The target is a bacterial Nif11 domain-containing protein, and the sequence used here may be a single domain of it.

Target sequence: MSAPLSDSQKDQILNDFIQLAQNDSQLKEEIKSSRNQDELISLAEQRGYHFDSLTLLRKWSEHTDFSQPTWMGWFSD

Starting antibody Fv, with its heavy-chain and light-chain variable domains: VH: EVQLVQSGAEVKKPGSSVKVSCKASGGAIISLLVSWVRQAPGQGLEWMGGILPALGRTNYAQKFQGRVTITADESTSTAYMELSSLRSEDTAVYYCARVDVLTERLDIWGQGTLVTVSS VL: NFMLTQPHSVSESPGKTVTISCTRSSGSITSNYIYWYQQRPGSAPTTVIYRNSNRASGVPDRFSGSIDSSSNSASLTISGLKTEDEADYYCQSYEGNTTAAVFGGGTKLTVL

Structure prediction before any mutation:
Amino acid sequence: MSAPLSDSQKDQILNDFIQLAQNDSQLKEEIKSSRNQDELISLAEQRGYHFDSLTLLRKWSEHTDFSQPTWMGWFSD
Amino acid sequence: EVQLVQSGAEVKKPGSSVKVSCKASGGAIISLLVSWVRQAPGQGLEWMGGILPALGRTNYAQKFQGRVTITADESTSTAYMELSSLRSEDTAVYYCARVDVLTERLDIWGQGTLVTVSS
Amino acid sequence: NFMLTQPHSVSESPGKTVTISCTRSSGSITSNYIYWYQQRPGSAPTTVIYRNSNRASGVPDRFSGSIDSSSNSASLTISGLKTEDEADYYCQSYEGNTTAAVFGGGTKLTVL
């Protein structure tokens, strides 16, 4: 029986989701339409990508730039 | 659905301390970025500081540096703001709020805690 | 580091349009996103606009946010004013690339 997903596994799932979005303009628009972190997590879950708020927080903390949308730039064209 | 519920109103004497609690439900406090904002009667909103419990990081407004301490207790899913050396001008409603990491807005607010400092 | 200056109060009749300004004292208004909050008496603030111009969930499209770099200001515009819009409104930004929030002084909107 597999253990619950580790933090590094969830981080990789988020990275995979970001990569998917970089090559899918429709998904990028759905992501940009998300109004909060909970909606983003739900959107990813519907696409089979299972990560949580803590995973987003870890990713956000690596690249935070409140003066610019740099972390959201992962989903840009 | 994340909710933030704060402790009740307090009356304090000058020179004492107050510790306001902010309990998260519908999500664990470890999963939040929490800011503390106060509002004196008839006045505007003033940011005091915040905490990112997952990384053990705090940030305090310069005005409150040395008087404010913000902590979190994962076991009770509760954040705390303690303000020391209270003065009458510290009379205010104190709010905790979640900073949404997607939009960076303060999107979920506690109901507020009135702290009255009087002799 | 910088201040956000708002008019103390604005008033207008139902059905009309108001604009609430938010002027940044130093550095460019475009350096950081602008957020707008509504606060009714006795209640916690709620988000109206995030990241300059995006409406929060449930906010009517008669609320809009904009940026004017030439005047170094942001604006909240409310058209088709209703009595329920009577509230205090705050703009907010962040200092540099930190989590330090800076609020404007607030504007009391009265709908006469």

The site spans helices and loops. On the target, a largely polar stretch runs from Ser34 to Asp38, a helix presents Leu57, Trp60 and Ser61, and the following loop carries Phe66, Pro69, Trp71 and Met72. Numbering is sequential along each chain and follows no antibody convention.

All structures and effects on binding described here come from computation, not experiment. Each candidate makes one edit to the incumbent, the best design so far.

## Light-chain Ser57 to Asp

Light-chain Ser57, in CDR-L2, only grazes target Arg35. What happens when it becomes a negatively charged Asp?

Prediction: The candidate ranks about level with the incumbent, and Ser stays. Asp rests against target Arg35 and forms a salt bridge with it. The cost of taking both charges out of water may cancel their attraction.

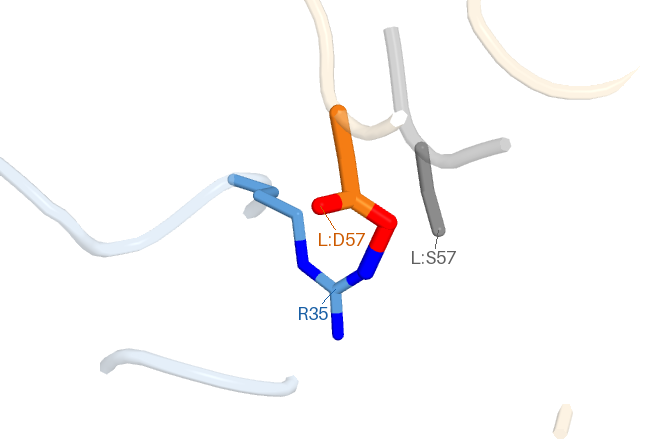
Light-chain Ser57 to Asp beside target Arg35, with the old side chain in gray, the new one in orange and the target in blue. These views use one predicted model apiece and draw its polar contacts as dashes; the discussion ignores those that don't recur across predictions.

## Light-chain Ser31 to Asn

In CDR-L1, light-chain Ser31 brushes target Ser67 and Gln68. How does the larger, still polar Asn compare?

Prediction: It ranks lower and is dropped. Asn keeps only a faint contact with target Ser67. So small a change at the interface does not readily explain the result.

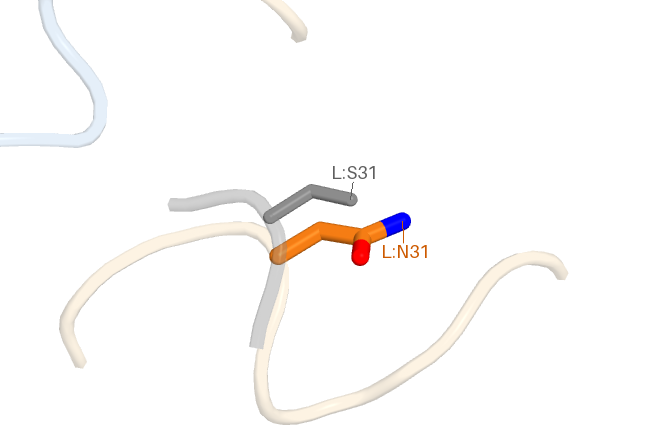
Light-chain Ser31 to Asn, with no target residue near enough to be drawn.

## Light-chain Tyr33 to Pro

Light-chain Tyr33, also in CDR-L1, lies against target Pro69. What follows from exchanging this aromatic residue for Pro?

Prediction: The ranking hardly moves, and the incumbent keeps Tyr. Pro makes no lasting contact with the target, which suggests that the Tyr contact contributes little to predicted binding in this design.

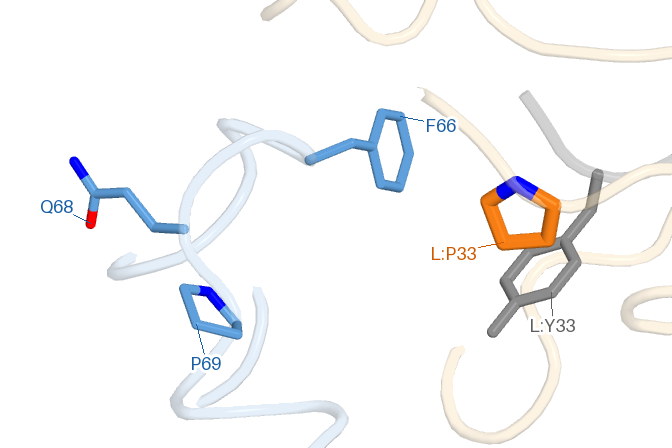
Light-chain Tyr33 to Pro, shown with target Phe66, Gln68 and Pro69.

## Heavy-chain Asp100 to Thr

Heavy-chain Asp100, in CDR-H3, sits against target Asn36 and Gln37 and hydrogen-bonds to the Gln37 backbone. How does a neutral, branched Thr fare here?

Prediction: This candidate ranks far lower, so Asp remains. The complex cannot be modelled with confidence, leaving the contacts of Thr unknown. A carboxylate is a good acceptor for a backbone NH, and the shorter reach of the Thr hydroxyl may not reproduce that bond.

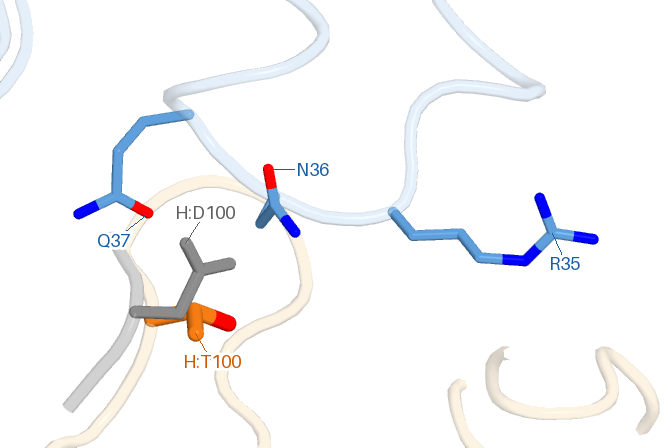
Heavy-chain Asp100 to Thr, shown with target Arg35, Asn36 and Gln37.

## Heavy-chain Arg98 to Tyr

At the base of CDR-H3, heavy-chain Arg98 contacts target Gln37 and forms a salt bridge with target Asp38. What does Tyr do in its place?

Prediction: Tyr ranks lower and is not kept. It makes a hydrogen bond to target Gln37, but the salt bridge is gone. A neutral hydrogen bond is probably a poor exchange for a positive charge beside this acidic residue.

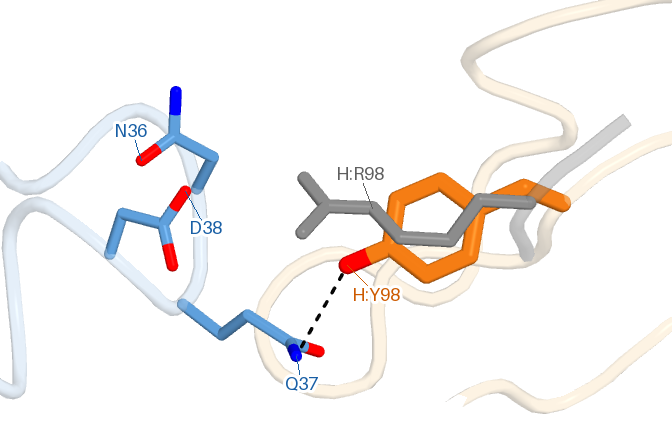
Heavy-chain Arg98 to Tyr, shown with target Asn36, Gln37 and Asp38.

## Heavy-chain Asp100 to Gln

Heavy-chain Asp100 meets target Asn36 and the backbone of Gln37 with a short, acidic side chain. What if it becomes Gln, neutral and one carbon longer?

Prediction: The edit ranks far lower, and the incumbent stands. Gln still touches target Asn36 but loses Gln37. The loss spreads: heavy-chain Arg98 no longer meets target Gln37 or Asp38, and heavy-chain Val101 loses its backbone hydrogen bond to target Gln37. Asp therefore seems to position this part of CDR-H3 for its neighbours.

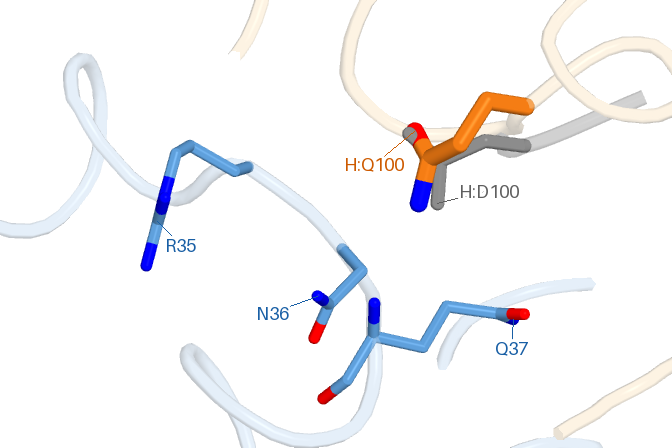
Heavy-chain Asp100 to Gln, shown with target Arg35, Asn36 and Gln37.

## Light-chain Ser57 to Thr

Light-chain Ser57 is just within reach of target Arg35. Does it matter if Thr keeps the hydroxyl and adds a methyl group?

Prediction: The two rank about the same, so Ser is retained. Thr leans on target Arg35 and hydrogen-bonds to it. As with Asp, closer contact brings no clear advantage, perhaps because water already serves this Arg well.

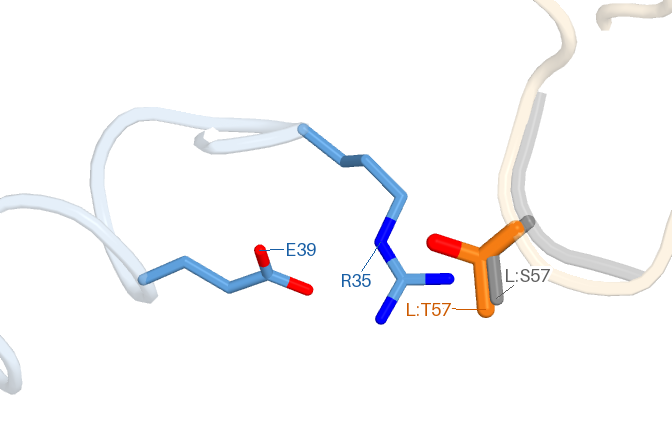
Light-chain Ser57 to Thr, shown with target Arg35 and Glu39.

## Heavy-chain Leu32 to Ile

Heavy-chain Leu32, in CDR-H1, makes glancing contact with target Leu57. What is the effect of Ile, which branches nearer the backbone?

Prediction: The rank is essentially unchanged, and Leu stays. Ile touches target Leu57 just as lightly, so this position probably lies too near the rim for the difference in shape to count.

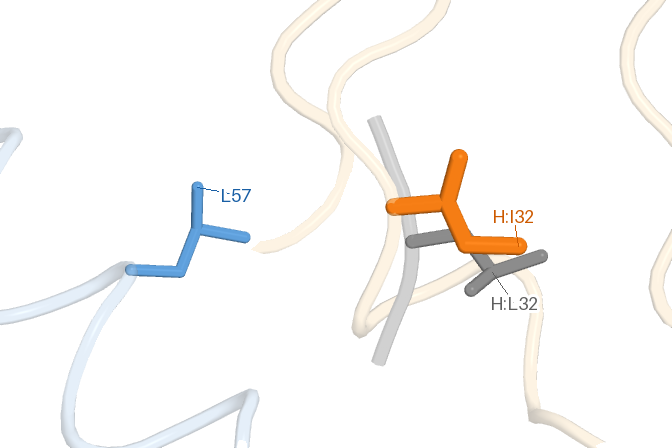
Heavy-chain Leu32 to Ile, shown with target Leu57.

## Heavy-chain Asp100 to Leu

Heavy-chain Asp100 both fits against target Asn36 and Gln37 and bonds to the latter's backbone. How does Leu, similarly branched but nonpolar, compare?

Prediction: Leu ranks far lower and is discarded. No reliable bound arrangement emerges. Its side chain cannot accept a hydrogen bond, which suggests that a similar outline is not enough against this polar stretch.

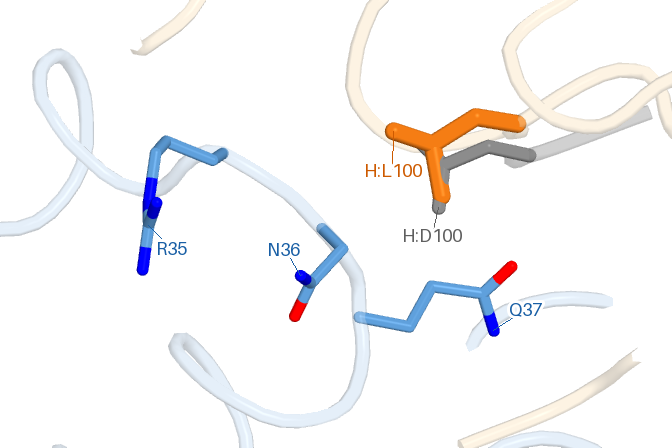
Heavy-chain Asp100 to Leu, shown with target Arg35, Asn36 and Gln37.

## Heavy-chain Arg105 to Ala

Heavy-chain Arg105, in CDR-H3, skims target Arg35 and Asn36. What happens when its long, charged side chain is cut back to Ala?

Prediction: The candidate ranks higher and becomes the incumbent. Ala has no persistent contact with the target, so the gain likely comes from what is removed. Arg may have been repelled by target Arg35, or may have crowded the loop while offering little in return.

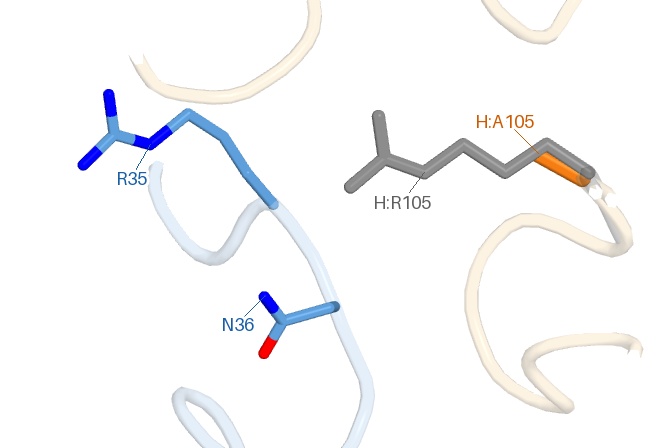
Heavy-chain Arg105 to Ala, shown with target Arg35 and Asn36.

## Heavy-chain Leu33 to Val

In CDR-H1, heavy-chain Leu33 rests on target Trp60. How does the smaller hydrophobic Val fare?

Prediction: It ranks alongside the incumbent and is not carried forward. Val contacts target Leu57 as well as Trp60. Heavy-chain Leu55 takes over a contact with target Leu57 from heavy-chain Leu52, while light-chain Tyr33 meets target Gln68 and hydrogen-bonds to its backbone. The interface appears to redistribute its contacts without a net gain.

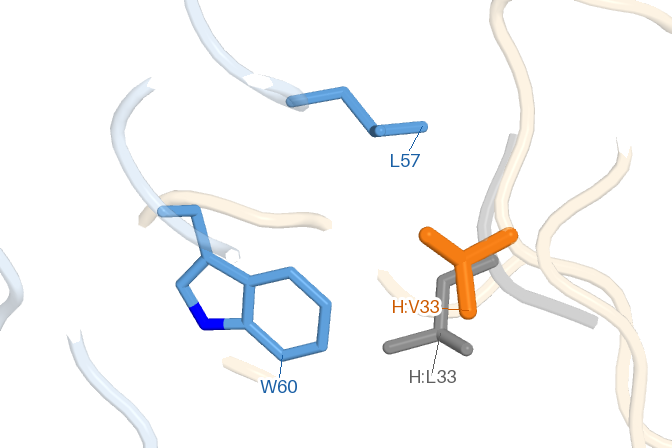
Heavy-chain Leu33 to Val, shown with target Leu57 and Trp60.

## Heavy-chain Glu104 to Arg

Heavy-chain Glu104, in CDR-H3, hydrogen-bonds to target Trp60 and lies against target Phe66. What does reversing its charge with Arg do?

Prediction: There is little difference in rank, and Glu is kept. Arg only brushes target Trp60, Phe66 and Gln68, and light-chain Tyr94 loses target Phe66. However, heavy-chain Leu33 and Leu52 now reach that ring, and heavy-chain Arg57 forms a salt bridge with target Asp65. These gains may offset the losses.

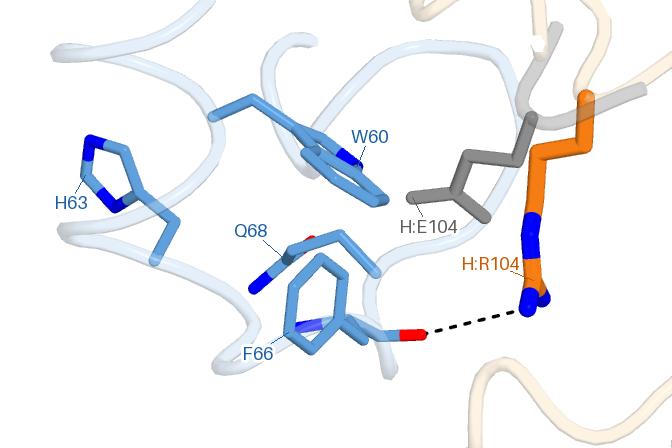
Heavy-chain Glu104 to Arg, shown with target Trp60, His63, Phe66 and Gln68.

## Heavy-chain Glu104 to Pro

Starting again from heavy-chain Glu104 and its contacts with target Trp60 and Phe66, what does the compact, cyclic Pro bring?

Prediction: Pro ranks lower, leaving the incumbent in place. It holds no stable contact with the target. Light-chain Tyr94 again loses target Phe66, although light-chain Tyr33 gains a hydrogen bond to target Asp77. Unlike Arg, Pro brings no replacement contacts around the aromatic rings, and it may also constrain CDR-H3 unfavorably.

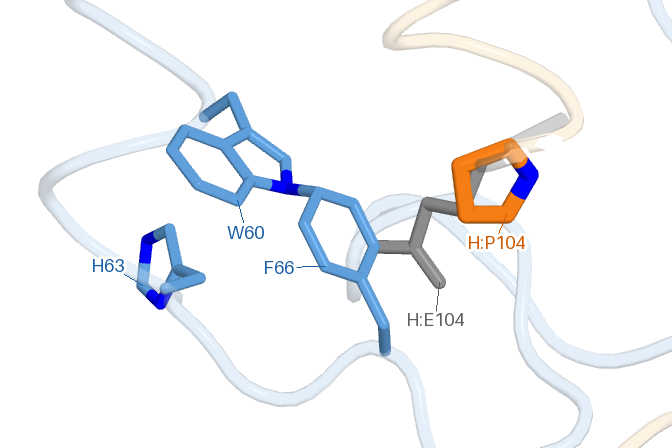
Heavy-chain Glu104 to Pro, shown with target Trp60, His63 and Phe66.

## Heavy-chain Leu55 to Arg

Heavy-chain Leu55, in CDR-H2, scarcely reaches target Ser61. What comes of a longer, positively charged Arg?

Prediction: Arg ranks higher and joins heavy-chain Ala105 in a new incumbent. It hydrogen-bonds to target Ser61 and the backbone of target Arg58, and forms a salt bridge with target Glu62. Elsewhere, light-chain Asn97 gains a hydrogen bond to the backbone of target Thr64, and light-chain Tyr94 loses target Phe66. The reach and hydrogen-bond donors of Arg probably suit this polar end of the helix.

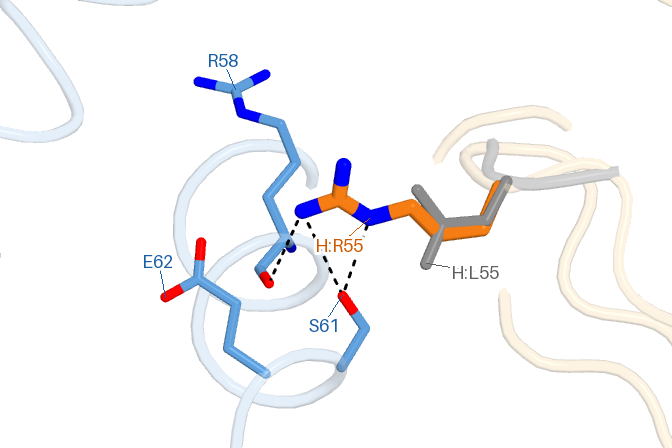
Heavy-chain Leu55 to Arg, shown with target Arg58, Ser61 and Glu62.

## Heavy-chain Asp100 to His

In this incumbent, heavy-chain Asp100 still contacts target Asn36 and Gln37, including the backbone hydrogen bond. How does His, whose ring can donate or accept such bonds, perform?

Prediction: It ranks far lower, and Asp is retained. The antibody's placement on the target is too uncertain to read contacts from. Taken with Thr, Gln and Leu, the result suggests that this position needs the short reach and the carboxylate of Asp.

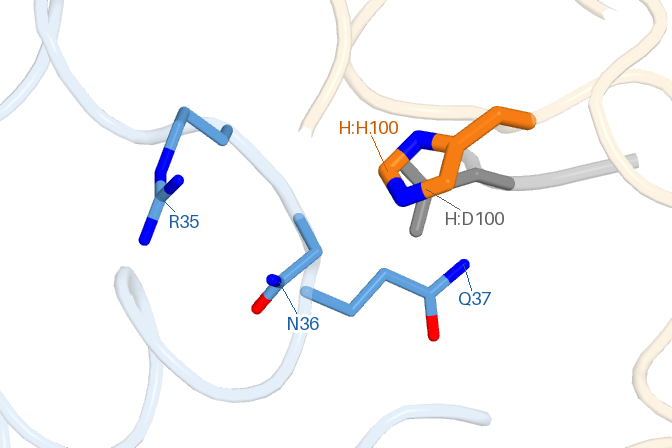
Heavy-chain Asp100 to His, shown with target Arg35, Asn36 and Gln37.

## Heavy-chain Leu52 to Ile

Heavy-chain Leu52, in CDR-H2, nestles against target Leu57. What changes with its isomer Ile?

Prediction: The candidate roughly ties with the incumbent, which keeps Leu. Ile contacts target Leu57 and Trp60. Target Trp71 gains a hydrogen bond with the backbone of heavy-chain Val101 but loses contact with light-chain Arg51. Either hydrophobic shape seems to serve on this face of the helix.

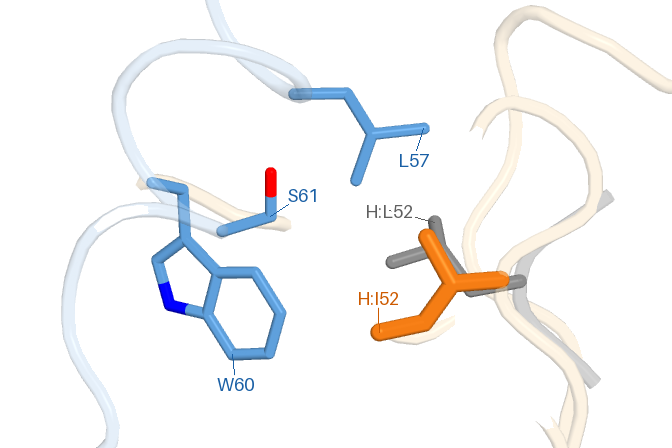
Heavy-chain Leu52 to Ile, shown with target Leu57, Trp60 and Ser61.

## Heavy-chain Glu104 to Met

Heavy-chain Glu104 now engages the target through its hydrogen bond to Trp60. What happens with Met, similar in length but nonpolar?

Prediction: Met ranks higher, and the edit is kept. It lies against target Trp60 in place of the hydrogen bond. Heavy-chain Leu52 gains contact with target Trp60 and Ser61, and heavy-chain Arg55 settles against target Arg58, while light-chain Asn97 loses its bond to target Thr64. A flexible, uncharged chain plausibly covers the indole ring as neither Arg nor Pro does, without the cost of burying Glu.

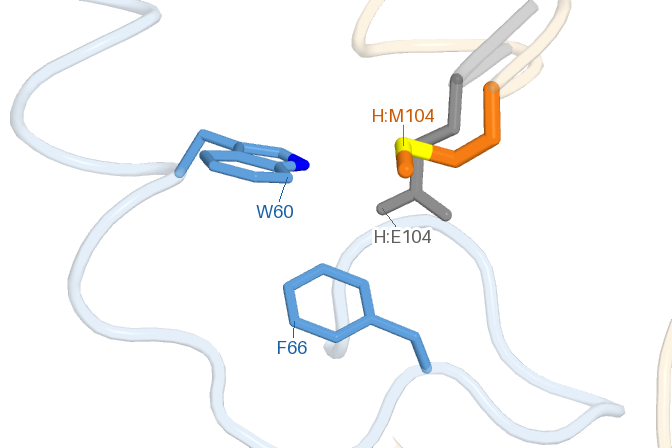
Heavy-chain Glu104 to Met, shown with target Trp60 and Phe66.

## The resulting design

The best design carries three heavy-chain edits: Arg105 to Ala, Leu55 to Arg and Glu104 to Met. It ranks far higher than the start in predicted binding, and its interface is modelled with confidence.

Final sequence: VH: EVQLVQSGAEVKKPGSSVKVSCKASGGAIISLLVSWVRQAPGQGLEWMGGILPARGRTNYAQKFQGRVTITADESTSTAYMELSSLRSEDTAVYYCARVDVLTMALDIWGQGTLVTVSS VL: NFMLTQPHSVSESPGKTVTISCTRSSGSITSNYIYWYQQRPGSAPTTVIYRNSNRASGVPDRFSGSIDSSSNSASLTISGLKTEDEADYYCQSYEGNTTAAVFGGGTKLTVL

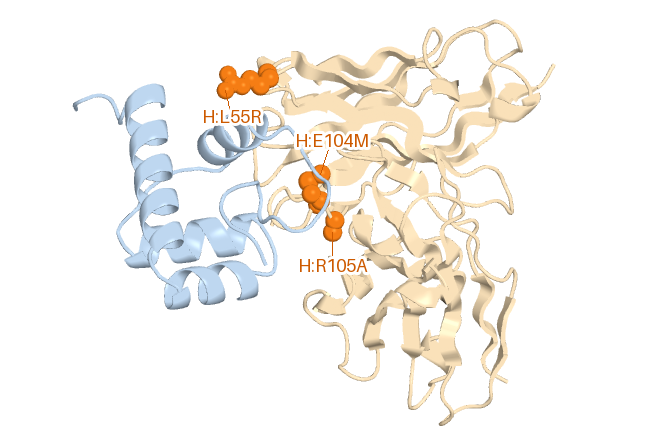
The whole final complex, with the target in pale blue, the binder in pale orange and the side chains that differ from the start as orange spheres.

## What does this target want from a binder?

Against the target's polar stretch, the predictions favor a precisely placed CDR-H3: heavy-chain Asp100 at the backbone of target Gln37, and a positive heavy-chain Arg98 beside target Asp38. Heavy-chain Val101 and Leu102 supply hydrophobic contact, the former with target Leu56, Leu57 and Trp60, the latter with target Leu40, Trp71 and Met72, though no candidate tests either.

Around target Leu57 and Trp60, they favor nonpolar side chains: Met at heavy-chain 104, Leu or Val at heavy-chain 33, and Leu or Ile at heavy-chain 52. Near target Arg58 and Ser61, they favor a long hydrogen-bond donor, Arg, at heavy-chain 55. Its hydrogen bonds persist in the final model, although its salt bridge does not. At heavy-chain 105, near target Arg35, a small neutral residue is preferred to Arg.

The predictions argue against replacing heavy-chain Asp100, trading heavy-chain Arg98 for Tyr, or placing Pro at heavy-chain 104 or Asn at light-chain 31. Extra polar contacts from light-chain 57 to target Arg35 bring no clear benefit, so a new contact alone is no reason to expect tighter binding.